Design review of an antibody Fv against a bacterial transposase

The surface this antibody fragment covers on its target, a bacterial transposase or possibly one domain of it, is mostly helical. It takes in a short loop between two helices and a stretch of another helix nearby, and it mixes leucine, phenylalanine and proline side chains with arginines, glutamines and an aspartate. All structures and outcomes here are model predictions, and experiments might show something different.

Target sequence: MTEARQKLDIPFNSDTEIMEMVEQFEQCRWPYERWTHRAHLGVAATYLQRFPFDLALQRVRHHIQQYNQKCGDPNGYHETVTILFMCKARSYLQGQTPGTPLTAAVDSLTQECNKQWLLRYYTAERLWSSEAKHSWLEPDLQMLDF

Starting design: VH: QVQLQESGPGLVAPSQSLSITCTVSGFSLTSSGVNWVRQPPGKGLEWLGMILIIGMADYNSALKSRLSISKDNSKSQVFLKMNSLHTDDTARYYCARLTDEGFDYWGQGTTVTVSS VL: DIVLTQSPASLSASVGETVTITCRASGNVYEVLAWYQQKQGKSPQLLVYYASNLADGVPSRFSGSGSGTQYSLKINSLQPDDFGSYYCQHYHYQTTFGGGTKLEIK

Predicted complex (target, then binder):
């Protein structure tokens, strides 16, 4: 996900802190300066821990767009990138030992799910197209290996 | 009106493959996923797997090696294939829609008998 | 994988009685749990989702409760139409069904 300038990337210290962030985000009260790539992944991971993929995606779509409308960049939501990160987050969570703290998953995903990682699967032309922004497009460089 | 309807072969020999089609109406396969559930005669419900809205599939881990689930969004159809059939695979096979309310709509099911 | 254990496997009761069916999960399912009713020869029908929410059209004499690993379905003042089989189901992460409870008229 593309992030605005001057955001504060502060790691979460506990699963409770992630849950508090998710609640404030859902209420459109989470501060925009902390609406970081890490916070996006924290929301996605929380929903994926609770719900099947399709239901988690539905919540991510709704709440990110709602938050962006009130507090953030109204044009900031990107469907293909969101789904790709959620597929990776889902795979990561499924591979963890039960009971592993969510903070560990969020830290690892934040480090791995960067721009260079996205471009393993997509050309920049396809990924940053209007079509990819508004709908799920399949990768054009390699199939998802996760 | 949301509807799901299964269509399958009825009778299949052991060691052959099973193919069942779920045809849906009243919703889009790009908006809701579809799940497959079976019920052997006189027994409980067993989840087989699902097709996600993005076209990826998940499977019951015990059956994963024999199952394939796919869909055609334009035809509103979801496909279940099960290989290497045994008589234990005799069951009524259902497809069902997943929403926030769980499996809110089910097909009427189709009975498949695996017998020589 | 999470295993759901339903109790009892079968239950006999009279019209007007109150019954409770339980569902124990081998791990936390975070209230992402549904209950279904299935009558002989019919498809299952959703009764309860998210542990405690009644599906549309379900009579208020049905109620679901629970959290963590312990869930229950309570049916107050049984009616003739309530006899059949009942299944719990979690759809947290993955999906699995309990073994079922057959509710028979006494």

Binder residues carry the prefix H: for the heavy chain or L: for the light chain, and residues without a prefix belong to the target. Numbering runs sequentially along each chain and follows no antibody scheme. Each variant is built on the best design so far, called the reference, and is compared with it.

In the starting model, CDR-H2 lies against Phe53, Asp54 and Leu57 and forms a salt bridge to Arg90. CDR-H3 meets Pro52, Leu55 and Arg59, while the light chain covers Leu48 through Pro52 and reaches Leu55, Arg59 and Leu93.

Benchmarked against the reference, the H:Ile53Glu variant ranks far lower for predicted binding. In CDR-H2, the isoleucine packs against Asp54 and Leu57 and hydrogen-bonds to Asp54 through its backbone. Glutamate keeps that bond and gains a salt bridge to Arg61, but it loses Leu57 and puts its negative charge close to that of Asp54. The repulsion and lost packing probably outweigh the new ion pair, and the isoleucine stays.

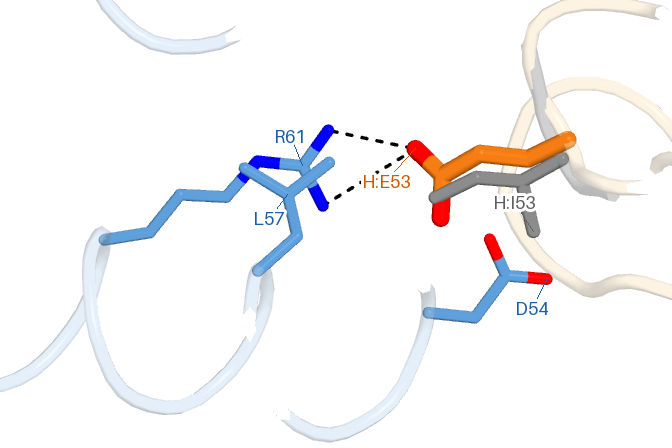
H:Ile53Glu beside Asp54, Leu57 and Arg61, with the old side chain in gray, the new one in orange and target residues in blue. Here and below, any dashes link polar atoms that lie close in one sampled model; only those that persist from model to model count as bonds in the text.

For the L:Tyr50Asp variant, predicted affinity falls relative to the reference. This CDR-L2 tyrosine rests on Phe51 and hydrogen-bonds to Arg59. An aspartate could in principle pair with the arginine, yet the short side chain makes no lasting contact with the target. Losing both interactions, or placing an unpaired charge near a hydrophobic ring, may explain the drop. The mutation is discarded.

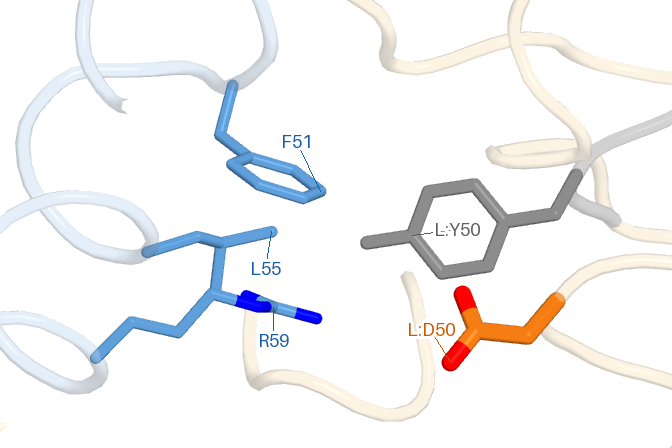
L:Tyr50Asp with Phe51, Leu55 and Arg59 of the target.

The H:Leu98Asn variant is predicted to bind the target far worse. The CDR-H3 leucine packs against Pro52 and Leu55, and with asparagine there the complex cannot be modelled with confidence, so no new contacts can be described. Asparagine is similar in size but polar, which suggests that this patch needs a hydrocarbon partner. The reference is unchanged.

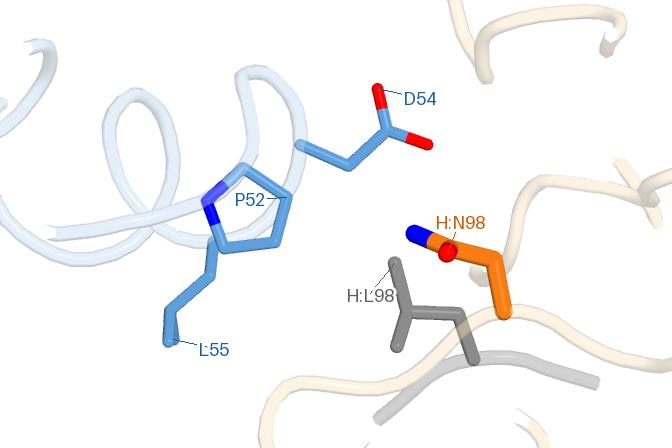
H:Leu98Asn with Pro52, Asp54 and Leu55 of the target.

Carrying H:Leu98Phe, the binder is impaired in modelled binding. Phenylalanine still packs against Pro52 and Leu55, and H:Met56 gains contact with Cys87, but Arg59 loses both its salt bridge to H:Asp100 and its hydrogen bond to L:Tyr50. The larger, flat ring may nudge the neighbouring loops out of place. Hydrophobic character alone appears insufficient, and leucine is retained.

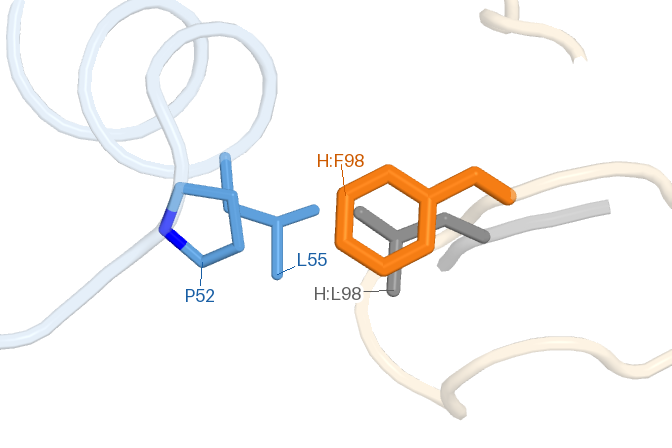
H:Leu98Phe with Pro52 and Leu55 of the target.

With L:Val32Asp, the complex is predicted to be much more loosely bound. The CDR-L1 valine only grazes Arg50 and Phe51. Aspartate forms a salt bridge to Arg50, and a backbone hydrogen bond appears between L:Tyr93 and Arg50, so the contacts alone do not explain the loss. One possibility is that stripping water from a carboxylate beside Phe51 costs more than the salt bridge returns. The valine remains.

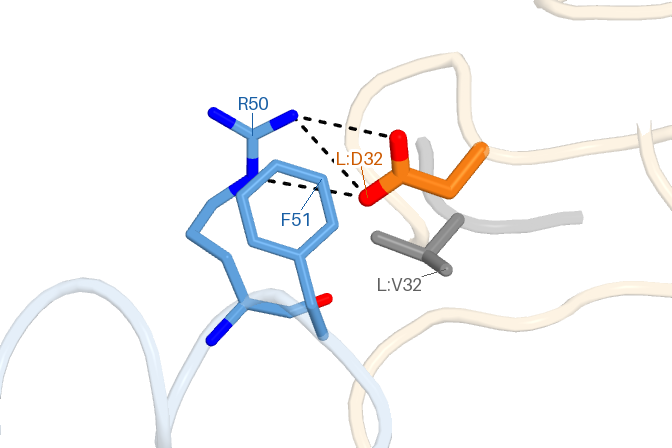
L:Val32Asp with Arg50 and Phe51 of the target.

On the matter of L:Gln94Tyr, predicted binding improves. Neither side chain holds a steady contact with the target from this CDR-L3 position, so the differences lie elsewhere. H:Met56 now packs against Cys87, H:Asp100 against Leu55 and L:Val32 against Pro52, while L:Tyr50 loses its hydrogen bond to Arg59. The effect seems indirect, perhaps because the ring changes how the binder's loops sit together. This variant becomes the reference.

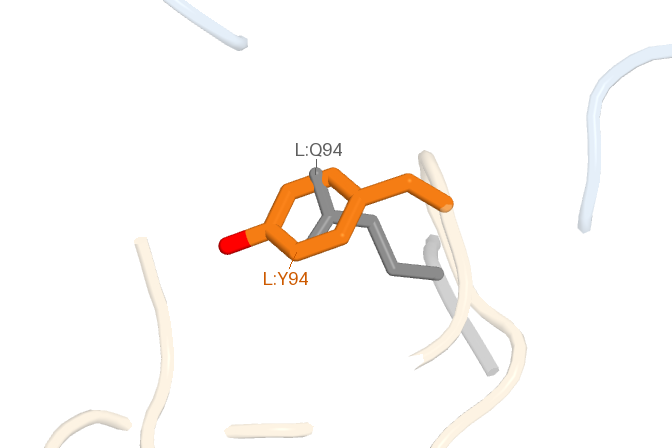
L:Gln94Tyr, with no target residue close enough to be drawn.

Benchmarked against this new reference, the L:His92Gly variant ranks higher for predicted binding. The CDR-L3 histidine packs against Gln49 and hydrogen-bonds to the backbone of Leu48 and Gln49, whereas glycine only brushes Arg50, Phe51 and Pro52. Also lost are the backbone hydrogen bond from H:Ser31 to Gln58 and the packing of H:Asp100 on Leu55 and L:Tyr30 on Gln49. In exchange, H:Met50 settles against Pro52, and H:Leu52 and H:Met56 against Arg90. Removing the side chain plausibly lets the binder shift into a better overall fit, even at the price of hydrogen bonds. The glycine is carried forward alongside L:Tyr94.

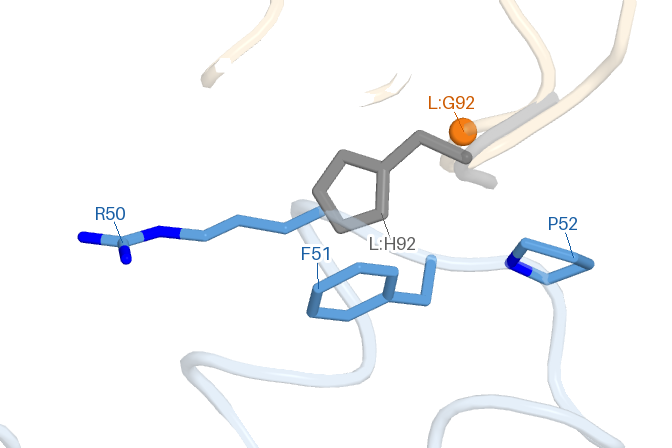
L:His92Gly with Arg50, Phe51 and Pro52, the old binder being superimposed on the new pose.

For the L:Tyr93Met variant, predicted affinity rises. In the reference, this CDR-L3 tyrosine lies against Leu48 and hydrogen-bonds to the backbone of Gln94. Methionine gives up both contacts and packs against the target's Leu93. Meanwhile, H:Met56 reaches Leu144, and L:Tyr94 gains a hydrogen bond to Gln94. A slim, flexible hydrophobic side chain may suit the leucine while leaving its neighbours room to approach the target. The methionine joins the reference.

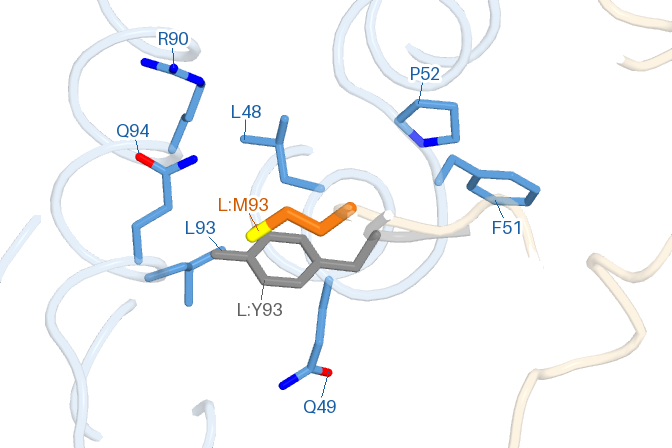
L:Tyr93Met among target residues including Leu48, Arg90, Leu93 and Gln94.

The H:Thr99Ser variant is predicted to bind about as well as the reference. Both side chains make only glancing contact with Leu55 from CDR-H3. Serine keeps the hydroxyl and drops a methyl group that apparently contributes little. With nothing gained, threonine stays.

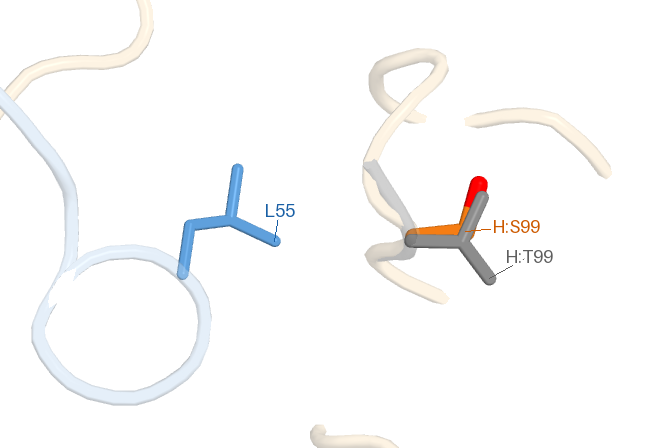
H:Thr99Ser with Leu55 of the target.

Carrying L:Met93Trp, the binder is weaker than the reference in computed binding. Where methionine packs only against Leu93, tryptophan spreads across Leu48, Arg90, Leu93 and Gln94. H:Leu52 also gains contact with Asp54, and L:Tyr50 recovers its hydrogen bond to Arg59. These additions do not account for a decline. Since methionine outperforms both tyrosine and tryptophan, a bulky, rigid ring probably fits this spot less comfortably, however much it touches. Methionine is kept.

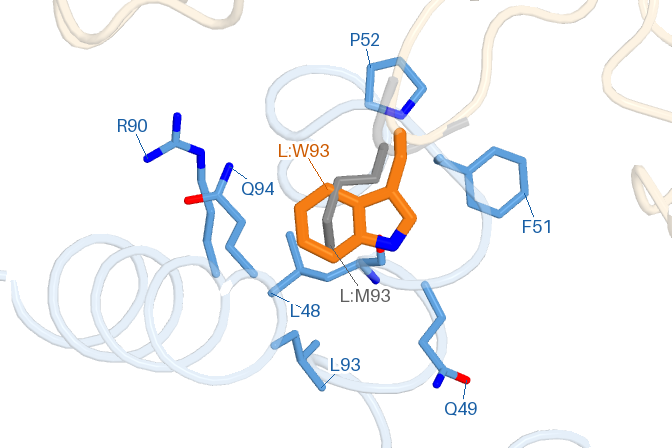
L:Met93Trp among target residues including Leu48, Arg90, Leu93 and Gln94.

With H:Ser32Asp, the modelled complex seems about as tightly bound as the reference. Serine and aspartate alike hardly touch Asp54 from this CDR-H1 position, and the hydrogen bond from L:Tyr50 to Arg59 reappears without evident benefit. The new charge presumably stays far enough from Asp54 to be tolerated, unlike that of H:Glu53. The mutation is not adopted.

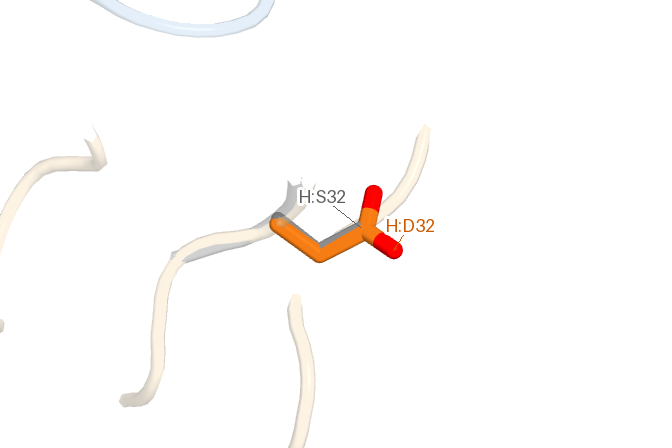
H:Ser32Asp, with no target residue near enough to appear.

On the matter of H:Leu98Gly, predicted binding suffers badly. Glycine has no side chain to cover Pro52 and Leu55 and makes no stable target contact. H:Asp100 moves against Leu55, but L:Tyr91 loses its hold on that residue, and L:Tyr94 loses its hydrogen bond to Gln94. Together with the asparagine and phenylalanine results, this suggests that the position needs a hydrophobic side chain of about leucine's size and shape. The reference stands.

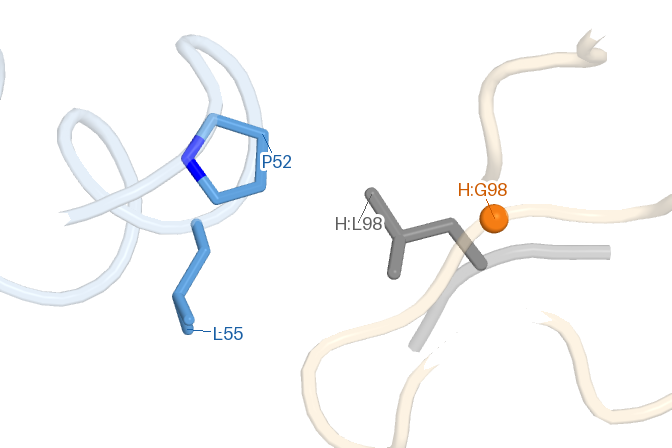
H:Leu98Gly with Pro52 and Leu55 of the target.

Benchmarked against the reference, the L:Tyr30Asp variant ranks about equally for predicted binding. The CDR-L1 tyrosine packs against Arg50, and aspartate keeps that contact while adding a hydrogen bond through its backbone. L:Val32 also gains packing on Arg50, and H:Leu52 on Asp54. The position appears to accept quite different chemistry, perhaps because it lies toward the rim of the interface. Tyrosine remains in place.

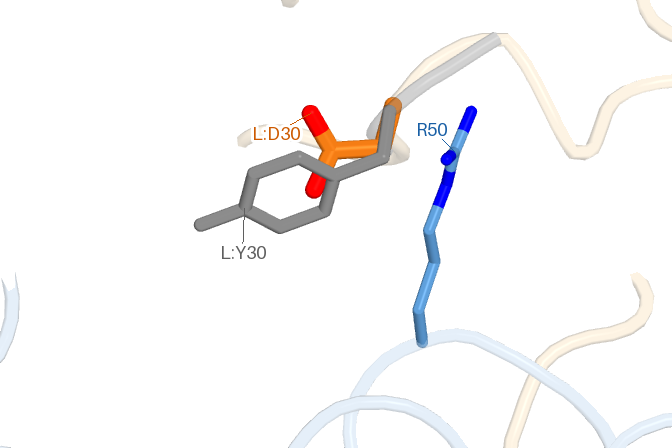
L:Tyr30Asp with Arg50 of the target.

For the L:Tyr50Ser variant, predicted affinity stays about level. In the current reference the tyrosine packs against Phe51 but has no hydrogen bond to Arg59, and serine makes no lasting target contact. The ring therefore seems dispensable here. The earlier drop with aspartate may reflect its charge, or the Arg59 bond that the starting design had to lose; because the backgrounds differ, the two explanations cannot be separated. The tyrosine is left as it is.

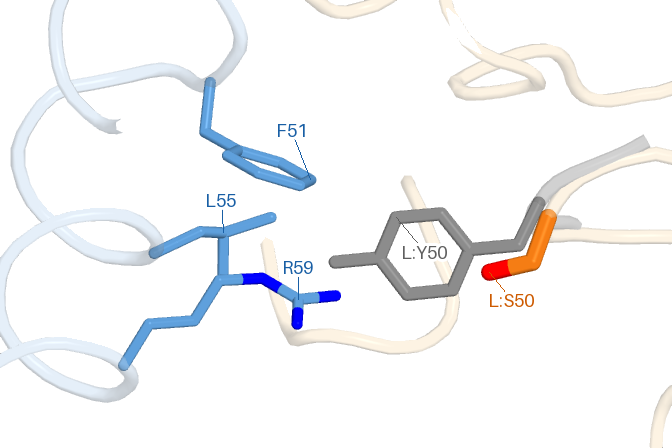
L:Tyr50Ser with Phe51, Leu55 and Arg59 of the target.

The best design overall is L:His92Gly/L:Tyr93Met/L:Gln94Tyr, with all three mutations adjacent in CDR-L3. It is predicted to bind far better than the starting design, and its interface is modelled with confidence.

Final design: VH: QVQLQESGPGLVAPSQSLSITCTVSGFSLTSSGVNWVRQPPGKGLEWLGMILIIGMADYNSALKSRLSISKDNSKSQVFLKMNSLHTDDTARYYCARLTDEGFDYWGQGTTVTVSS VL: DIVLTQSPASLSASVGETVTITCRASGNVYEVLAWYQQKQGKSPQLLVYYASNLADGVPSRFSGSGSGTQYSLKINSLQPDDFGSYYCQHYGMYTTFGGGTKLEIK

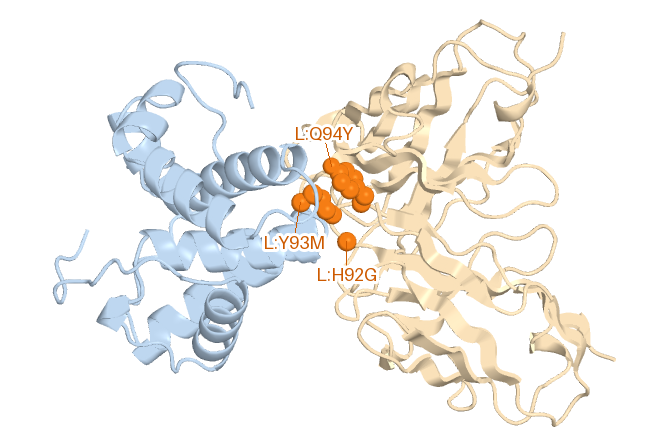
The whole final complex, with the target in pale blue, the binder in pale orange and the side chains that differ from the start as orange spheres.

On this target, the predictions favor a medium-sized aliphatic side chain over Pro52 and Leu55, supplied by H:Leu98 with L:Tyr91 beside it. At Asp54 they favor an uncharged, hydrophobic neighbour such as H:Ile53, whose backbone hydrogen-bonds to the aspartate, as does that of H:Gly33. The final model also places H:Leu52 and H:Ile54 on Phe53, H:Met56 on Cys87, Arg90 and Leu144, and H:Asp58 in a salt bridge with Arg90, though no variant tests these positions. In CDR-L3, the preference is for glycine at L:92, a flexible hydrophobic side chain at L:93 against Leu93, and tyrosine at L:94, which ends up hydrogen-bonded to Gln94.

The predictions disfavor acidic residues at H:53, L:32 and L:50, a polar, aromatic or absent side chain at H:98, and large rings at L:93. The substitutions tried at H:32, H:99 and L:30, like serine at L:50, make little difference. The target's arginines invite added negative charge, but neither new salt bridge improves predicted binding, and a close fit over the hydrophobic residues appears to matter more.